Biochemist: The target is 50S ribosomal protein L29 from the Microgenomates group: MATSKTKSNTSANITELNKELTKINQELQATRLDIKAGVQSNTNAHKPLKRKKAQLIYQIHQLTKQTKK

The starting design is an antibody Fv, numbered sequentially along each chain: VH: QVQLVQSGAEVKKPGASVKVSCKASGYTFTEDFMHWVRQAPGQGLEWMGTIWPLLGLTNYAQKFQGRVSMTRDTSTSTVYMELSSLRYEDTAVYYCARAERLSDLSSGGRLRFGEMYWGQGTLVTVSS VL: QSVLTQPASVSGSPGQSITISCTGTSSNIGDGDPVSWYQQHPGKAPKLMIYEDSERASGVSSRFSGSKSGNTASLTISGLQAEDEADYYCFSHELFDDAVFGGGTKLTVL

Folding the sequences together gives this model.
């Protein structure tokens, strides 16, 4: 009952988080290249993207721990 | 007790491929990241890539992009590293290394990692 | 070539303190990426000494300490002993980004 609905909801959430993670990785790579090439003058422009990436991975971990319980 | 047990030594010819396995036990296989690291004779440690067994997501060092493939089998708690188009300079000991993830983020918003556990190493020799 | 720069070698006498540096860039160490330190004796797998910049791994002597400031991480070994003679590597990683080993430092105890 609740376990089945939670599993379905959790899987959809992980799928959406994984899509966002993929987008953030692409954006992060582009930003780092711009910093290295000198096109982006803010050498810290990549830091918010790294933090968001870490947050997404943390969220996925937390969701999988709840499912195992 | 965390254990990482790797497959045995291999001898390969140039141009061939090698697939090294790393079977994990003593922890929840899918939660932690697994690095692959190699060391050529007399040389330093070289990071090759990382796999997250939960999702099968990988990140490869640029040097190995296009030649390396990392996979896992969650039913056997095993990760694999396959290196193709082997050259003499690929002769090395290949290690898997588990990065223990701590349960929180750092004050700077980064994932925190605890201790790292290493497999015993797998010697791959590329020879004619 | 490694992005993390370590001196090729350092030496010290028994009882002395030494420091091994590991200098990265604003994209890795300077970005706050955690640094680990590994000790490797000839013919053996690397052994973790320090993780998360300054945390000692289980069973590691308090003679080993780590620190980080700006783009540079440091491993300090106090009270040098003969068994400390080994290769030392810094490693910086955050998941799928900026995971890299330093080139290694050979520590000789004279």
């Amino acid at each position: 009952m609740a376990t089945s609905k939670t599993k379905s909801n959790t899987s959809a959430n992980i799928t959406e988080l994984n899509k966002e993670l993929t987008k953030i990785n692409q954006e992060l790579q582009a930003t780092r290249l711009d910093i290295k090439a000198g096109v982006q003058s803010n050498t810290n422009a990549h830091k918010p993207l790294k933090r968001k990436k870490a947050q997404l991975i943390y969220q996925i971990h937390q969701l999988t721990k709840q499912t195992k319980k | 007790q965390v254990q990482l047990v790797q497959s045995g030594a291999e001898v390969k010819k140039p141009g061939a491929s090698v697939k090294v396995s790393c079977k994990a036990s003593g922890y929840t296989f899918t939660e932690d990241f697994m690095h692959w690291v190699r060391q050529a004779p007399g040389q330093g440690l070289e990071w090759m890539g990382t796999i997250w067994p939960l999702l099968g997501l990988t990140n490869y060092a640029q040097k190995f992009q296009g030649r390396v493939s990392m996979t896992r089998d969650t039913s056997t708690s095993t990760v694999y590293m396959e290196l193709s188009s082997l050259r003499y300079e690929d002769t090395a000991v290949y290690y898997c290394a588990r990065a223990e993830r701590l349960s929180d983020l750092s004050s700077g918003g980064r994932l925190r990692f605890g201790e790292m556990y290493w497999g015993q190493g797998t010697l791959v020799t590329v020879s004619s | 070539q490694s992005v993390l720069t370590q001196p090729a070698s350092v030496s010290g006498s028994p009882g002395q303190s030494i420091t091994i540096s590991c200098t990265g860039t604003s994209s890795n160490i300077g970005d706050g990426d955690p640094v680990s330190w590994y000790q490797q004796h000839p013919g053996k797998a690397p052994k973790l000494m320090i993780y998360e910049d300054s945390e000692r791994a289980s069973g590691v002597s308090s003679r080993f300490s780590g620190s980080k400031s700006g783009n540079t991480a440091s491993l300090t070994i106090s009270g040098l002993q003969a068994e400390d003679e080994a290769d030392y590597y810094c490693f910086s990683h955050e998941l799928f980004d900026d995971a890299v080993f330093g080139g290694g430092t050979k520590l000789t105890v004279l």

How does it sit?

Structural biologist: Against a helical, lysine-rich surface. Heavy W52 and L111 pack around target I57, heavy R101 meets target H61, and acidic light-chain residues pair with target K47, K50 and K53. Every structure and binding outcome here is computed, not measured.

Biochemist: Heavy D104, in CDR-H3, has no steady target contact. Would D to E at position 104 be expected to raise or lower binding?

Structural biologist: Raise it, most likely, so this becomes the current lead. Glutamate makes no steady contact either, but heavy N59 gains a hydrogen bond to target N25, and light D98 packs against target R32. The effect seems indirect.

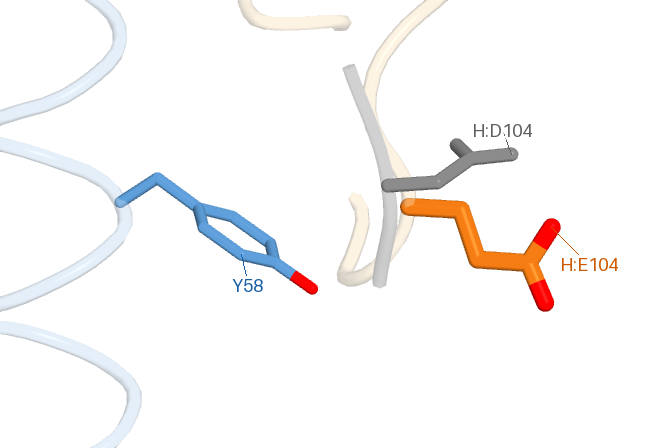
Heavy D104E near target Y58, with the old side chain gray, the new one orange and target residues blue. Each close-up shows one of several predicted models, with close polar atoms joined by dashes; the description keeps to bonds found in a majority of the models.

Biochemist: Heavy R110 sits near the like-charged target K50, and heavy L111 packs against target A54 and I57. Does R to E at position 110, with L to G at 111, strengthen binding?

Structural biologist: No, predicted binding gets far weaker. Glutamate forms a salt bridge with target R51, but glycine only grazes A54. Losing leucine's hydrophobic bulk may outweigh the better charge match, though the mutations aren't separated.

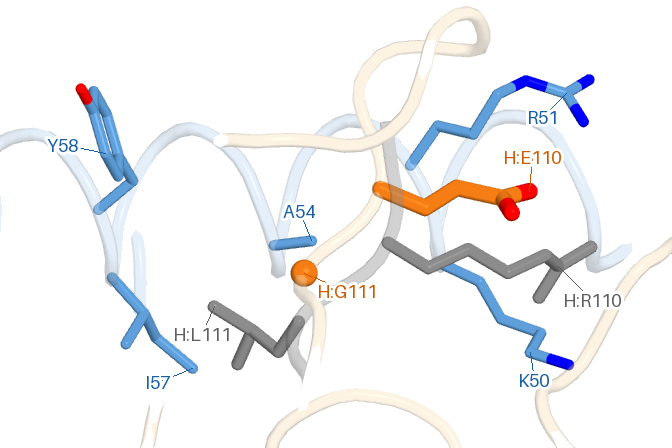
Heavy R110E and L111G with target K50, R51, A54 and I57.

Biochemist: Heavy N59, in CDR-H2, hydrogen-bonds to target N25. Is N to L at position 59 something I'd regret ordering?

Structural biologist: Probably; modelled binding gets much worse. Leucine's side chain cannot hydrogen-bond and finds no steady contact, while packing against target L21, L28 and R32 is lost elsewhere. The asparagine may help seat both chains.

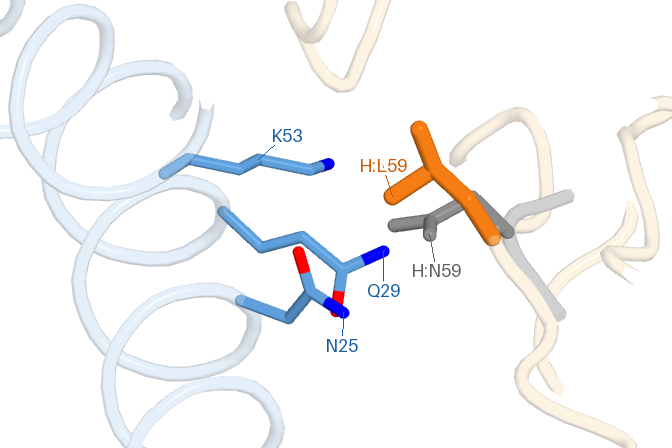
Heavy N59L with target N25, Q29 and K53.

Biochemist: Heavy R101 packs and hydrogen-bonds with target H61, near the positive K65. Light D31 pairs with target K47 and K50. Is binding better or worse after R to L at heavy position 101 and D to G at light position 31?

Structural biologist: Neither, it's predicted to be similar, so the current lead stays. Leucine still packs against H61, while glycine gives up the salt bridges. Relieved repulsion might offset that loss, or neither may matter much.

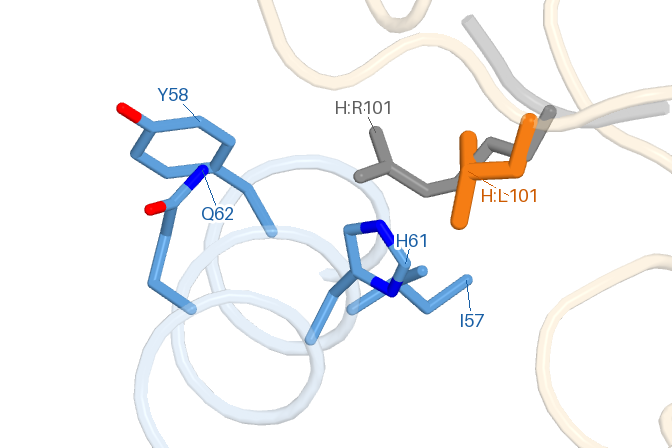
Heavy R101L with target Y58, H61 and Q62.

Biochemist: Heavy E31, in CDR-H1, rests against target H61 and forms a salt bridge with K68. Does E to D at position 31 make the association less stable?

Structural biologist: No, computed stability is about the same. The shorter acid loses the H61 packing but still reaches K68, so length seems unimportant for an acid here.

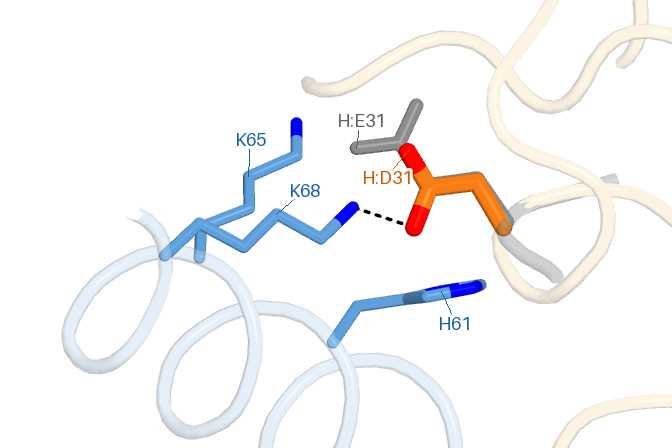
Heavy E31D with target H61, K65 and K68.

Biochemist: Light S26 grazes target K47, and light E94 packs and pairs with target K50. Assess S to Q at position 26 with E to D at 94: is affinity gained or lost?

Structural biologist: Likely neither; predicted affinity holds. Glutamine has no steady contact, and aspartate preserves both interactions with K50, presumably because the charge is kept.

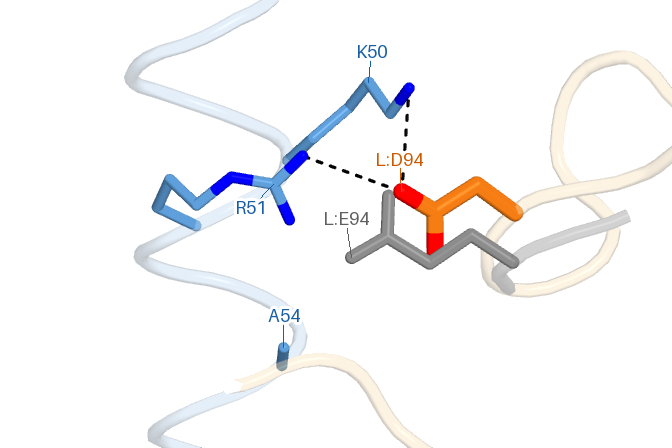
Light E94D with target K50, R51 and A54.

Biochemist: Heavy R101 still meets target H61, and light F96 packs against target K53 and I57. Would R to K at heavy position 101, with F to W at light position 96, raise or lower binding?

Structural biologist: Neither; predicted binding is essentially unchanged. Lysine packs against H61 without the hydrogen bond, and tryptophan keeps only I57. The remaining packing apparently suffices.

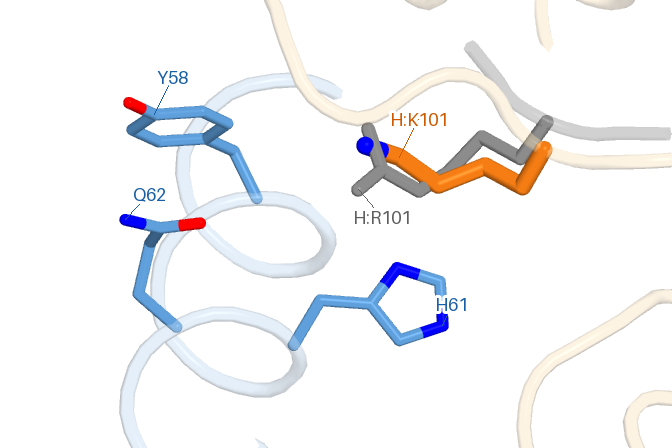
Heavy R101K with target Y58, H61 and Q62.

Biochemist: Heavy N59 bonds to target N25, and light D98 packs and pairs with target R32. Does N to S at heavy position 59, with D to L at light position 98, strengthen binding?

Structural biologist: No, it's predicted to weaken. Serine seems too short to reach N25, and leucine only brushes R32, which pairs with light E94 instead. Either mutation could be responsible.

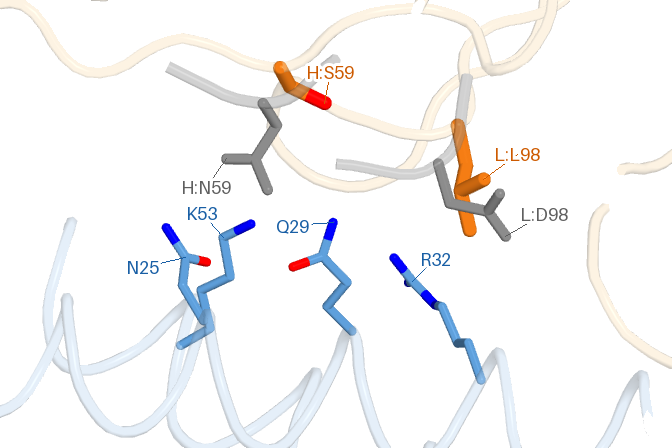
Heavy N59S and light D98L with target N25, Q29, R32 and K53.

Biochemist: Heavy T28 just skims target K68. Would I regret ordering T to A at position 28?

Structural biologist: Not really; modelled binding is about the same. Alanine makes no steady contact, and threonine probably contributed little at this edge.

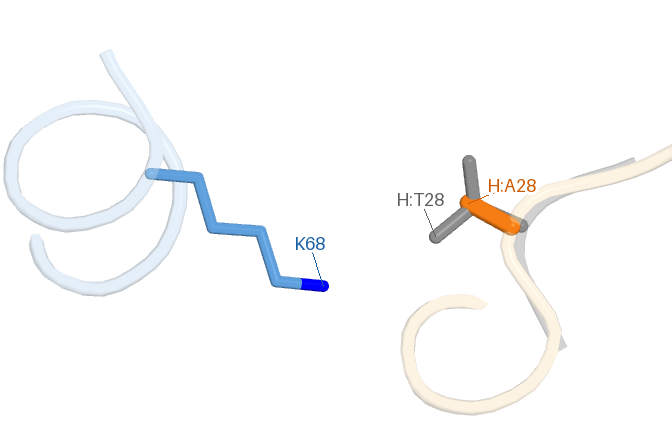
Heavy T28A near target K68.

Biochemist: Heavy E31 and R101 both touch target H61, with the acid paired to K68 and the arginine near K65. Is binding better or worse after E to K at position 31 and R to L at 101?

Structural biologist: Better, by prediction, and both mutations enter the current lead. Both new residues pack against H61, the K68 salt bridge goes, and heavy S103 gains a hydrogen bond to K65. Removing arginine may let K65 approach, but leucine also appeared in a neutral pair, so neither mutation earns sole credit.

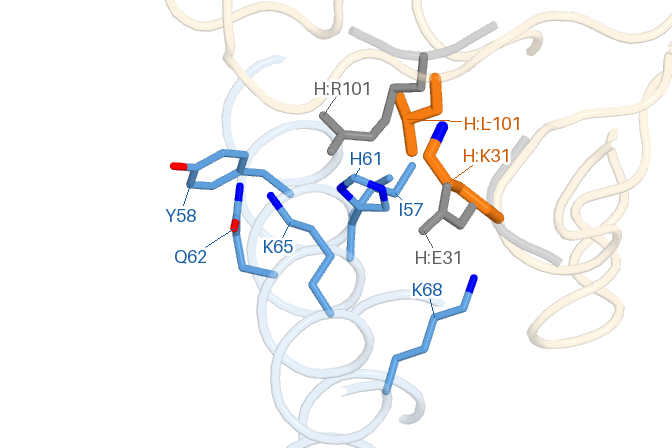
Heavy E31K and R101L with target H61, K65 and K68.

Biochemist: Heavy N59 now hydrogen-bonds to target N25 and K53, and heavy S103 to target K65 and, through backbone, Q62. Does N to Q at position 59, with S to Y at 103, destabilize the association?

Structural biologist: Yes, the modelled association becomes less stable. Glutamine keeps N25 but trades K53 for Q29, and tyrosine swaps serine's bonds for packing against H61. Larger side chains may fit these polar sites less well.

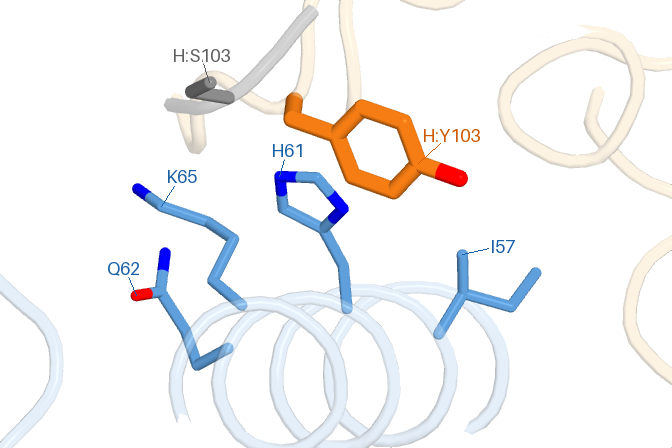
Heavy S103Y with target I57, H61, Q62 and K65.

Biochemist: Light L95 packs against target K50, K53 and A54, with a backbone bond to K53. Assess L to D at position 95, together with N to S at heavy position 59, the partner of target N25 and K53.

Structural biologist: It's predicted to lose affinity. Serine again has no steady contact, and aspartate keeps only the K53 packing. Lysines have greasy stems that may suit leucine, although the serine could explain the decline.

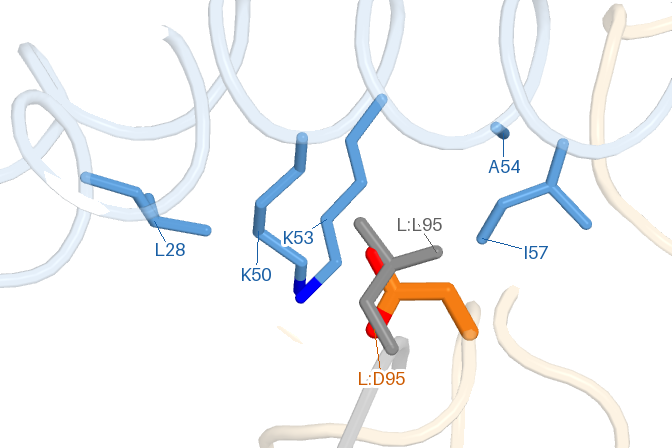
Light L95D with target K50, K53, A54 and I57.

Biochemist: Heavy L55 packs against target N18 and I60, while heavy A99 has no steady contact. Would L to V at position 55, with A to Q at 99, raise or lower binding?

Structural biologist: Raise it, the predictions say, and both join the current lead. Valine keeps N18, heavy L54 takes over I60, and the heavy S103 bond to target K65 goes. Glutamine makes no steady contact. CDR-H2 may settle more comfortably, but the contacts don't clearly explain the gain.

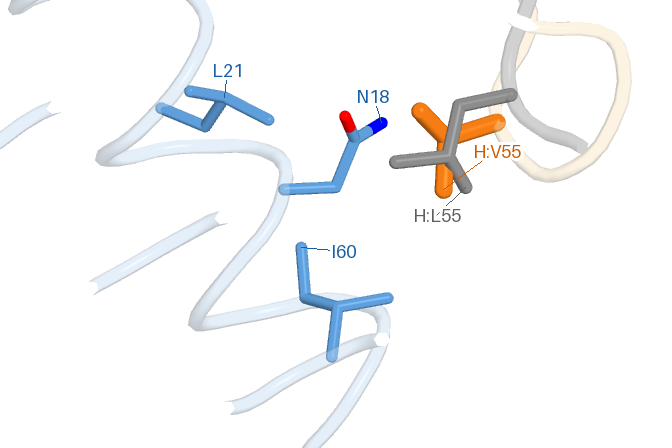
Heavy L55V with target N18, L21 and I60.

Biochemist: Heavy R110 lies near the positive target R51, and heavy L111 covers target A54, I57 and Y58. Does R to Y at position 110, with L to F at 111, strengthen binding?

Structural biologist: No, computed binding gets far weaker. Tyrosine finds no steady partner, and phenylalanine loses A54. Leucine's shape may matter beyond its hydrophobicity, though losing arginine could also contribute.

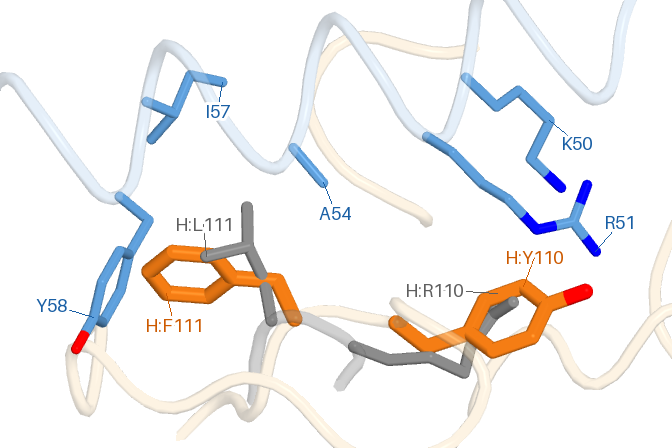
Heavy R110Y and L111F with target R51, A54, I57 and Y58.

Biochemist: Heavy L101 packs against target H61. Light E94 now lies against target R32 and K50, pairing with R32. Would I regret L to D at heavy position 101 with E to F at light position 94?

Structural biologist: Probably; predicted binding is much worse. Aspartate hydrogen-bonds to H61 instead of packing, and phenylalanine touches only K50. Losing either the H61 packing or the acid in that basic patch could be costly.

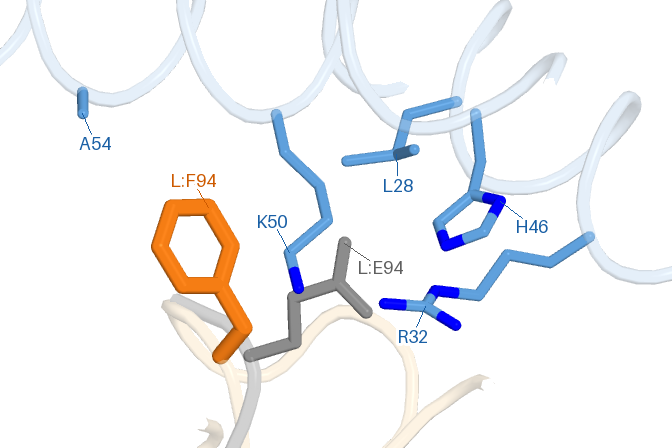
Light E94F with target R32, H46 and K50.

Biochemist: Heavy K31 packs against target H61 and T64, and heavy L111 against A54, I57 and Y58. Is binding better or worse after K to D at position 31 and L to A at 111?

Structural biologist: Worse, according to the prediction. Aspartate makes only a backbone hydrogen bond with H61, and alanine scarcely reaches A54. Both shorten a packing side chain, which plausibly loosens the fit.

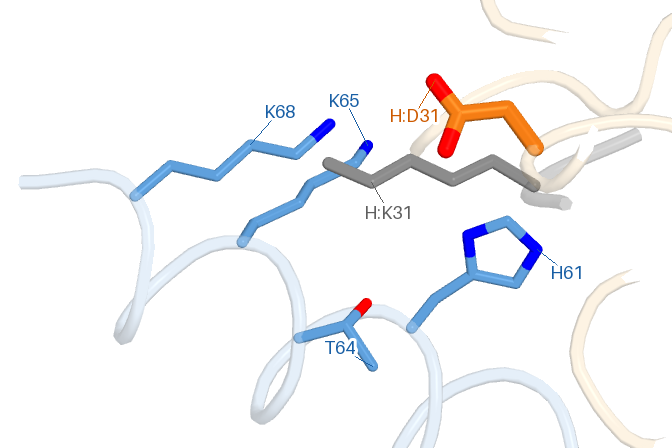
Heavy K31D with target H61, T64, K65 and K68.

Biochemist: Which design comes out best overall?

Structural biologist: The one carrying heavy E31K, L55V, A99Q, R101L and D104E. Its predicted binding is far better than the starting design's, with moderate confidence in the interface.

Its sequence is: VH: QVQLVQSGAEVKKPGASVKVSCKASGYTFTKDFMHWVRQAPGQGLEWMGTIWPLVGLTNYAQKFQGRVSMTRDTSTSTVYMELSSLRYEDTAVYYCARQELLSELSSGGRLRFGEMYWGQGTLVTVSS VL: QSVLTQPASVSGSPGQSITISCTGTSSNIGDGDPVSWYQQHPGKAPKLMIYEDSERASGVSSRFSGSKSGNTASLTISGLQAEDEADYYCFSHELFDDAVFGGGTKLTVL

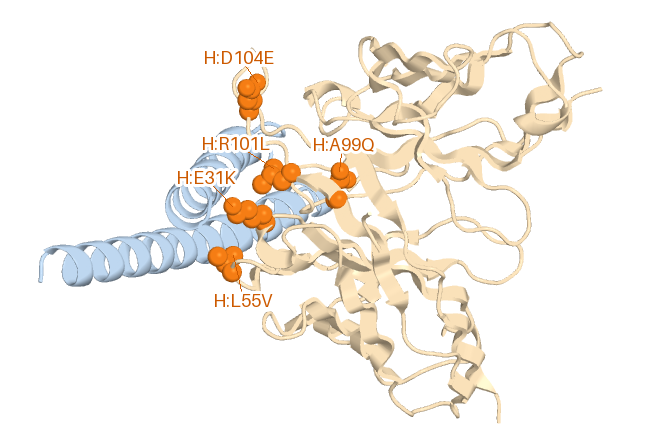
The whole final complex, with the target pale blue, the binder pale orange and side chains that differ from the start as orange spheres.

Biochemist: So what does this target want?

Structural biologist: The predictions favor hydrophobic packing around target I57 and I60 from heavy F33, W52, L54 and L111, with side chains that pack against target H61 at heavy positions 31 and 101. They favor asparagine at heavy 59 for target N25, and small, polar serine at heavy 103. In the light chain, they favor leucine at 95 and acids, especially at 94, facing the basic patch around target R32 and K50.

They argue against replacing heavy N59 and, less directly, against shrinking or enlarging heavy L111 or removing the charge at light 94, since those mutations always came paired. A new salt bridge should not be expected to make up for lost packing.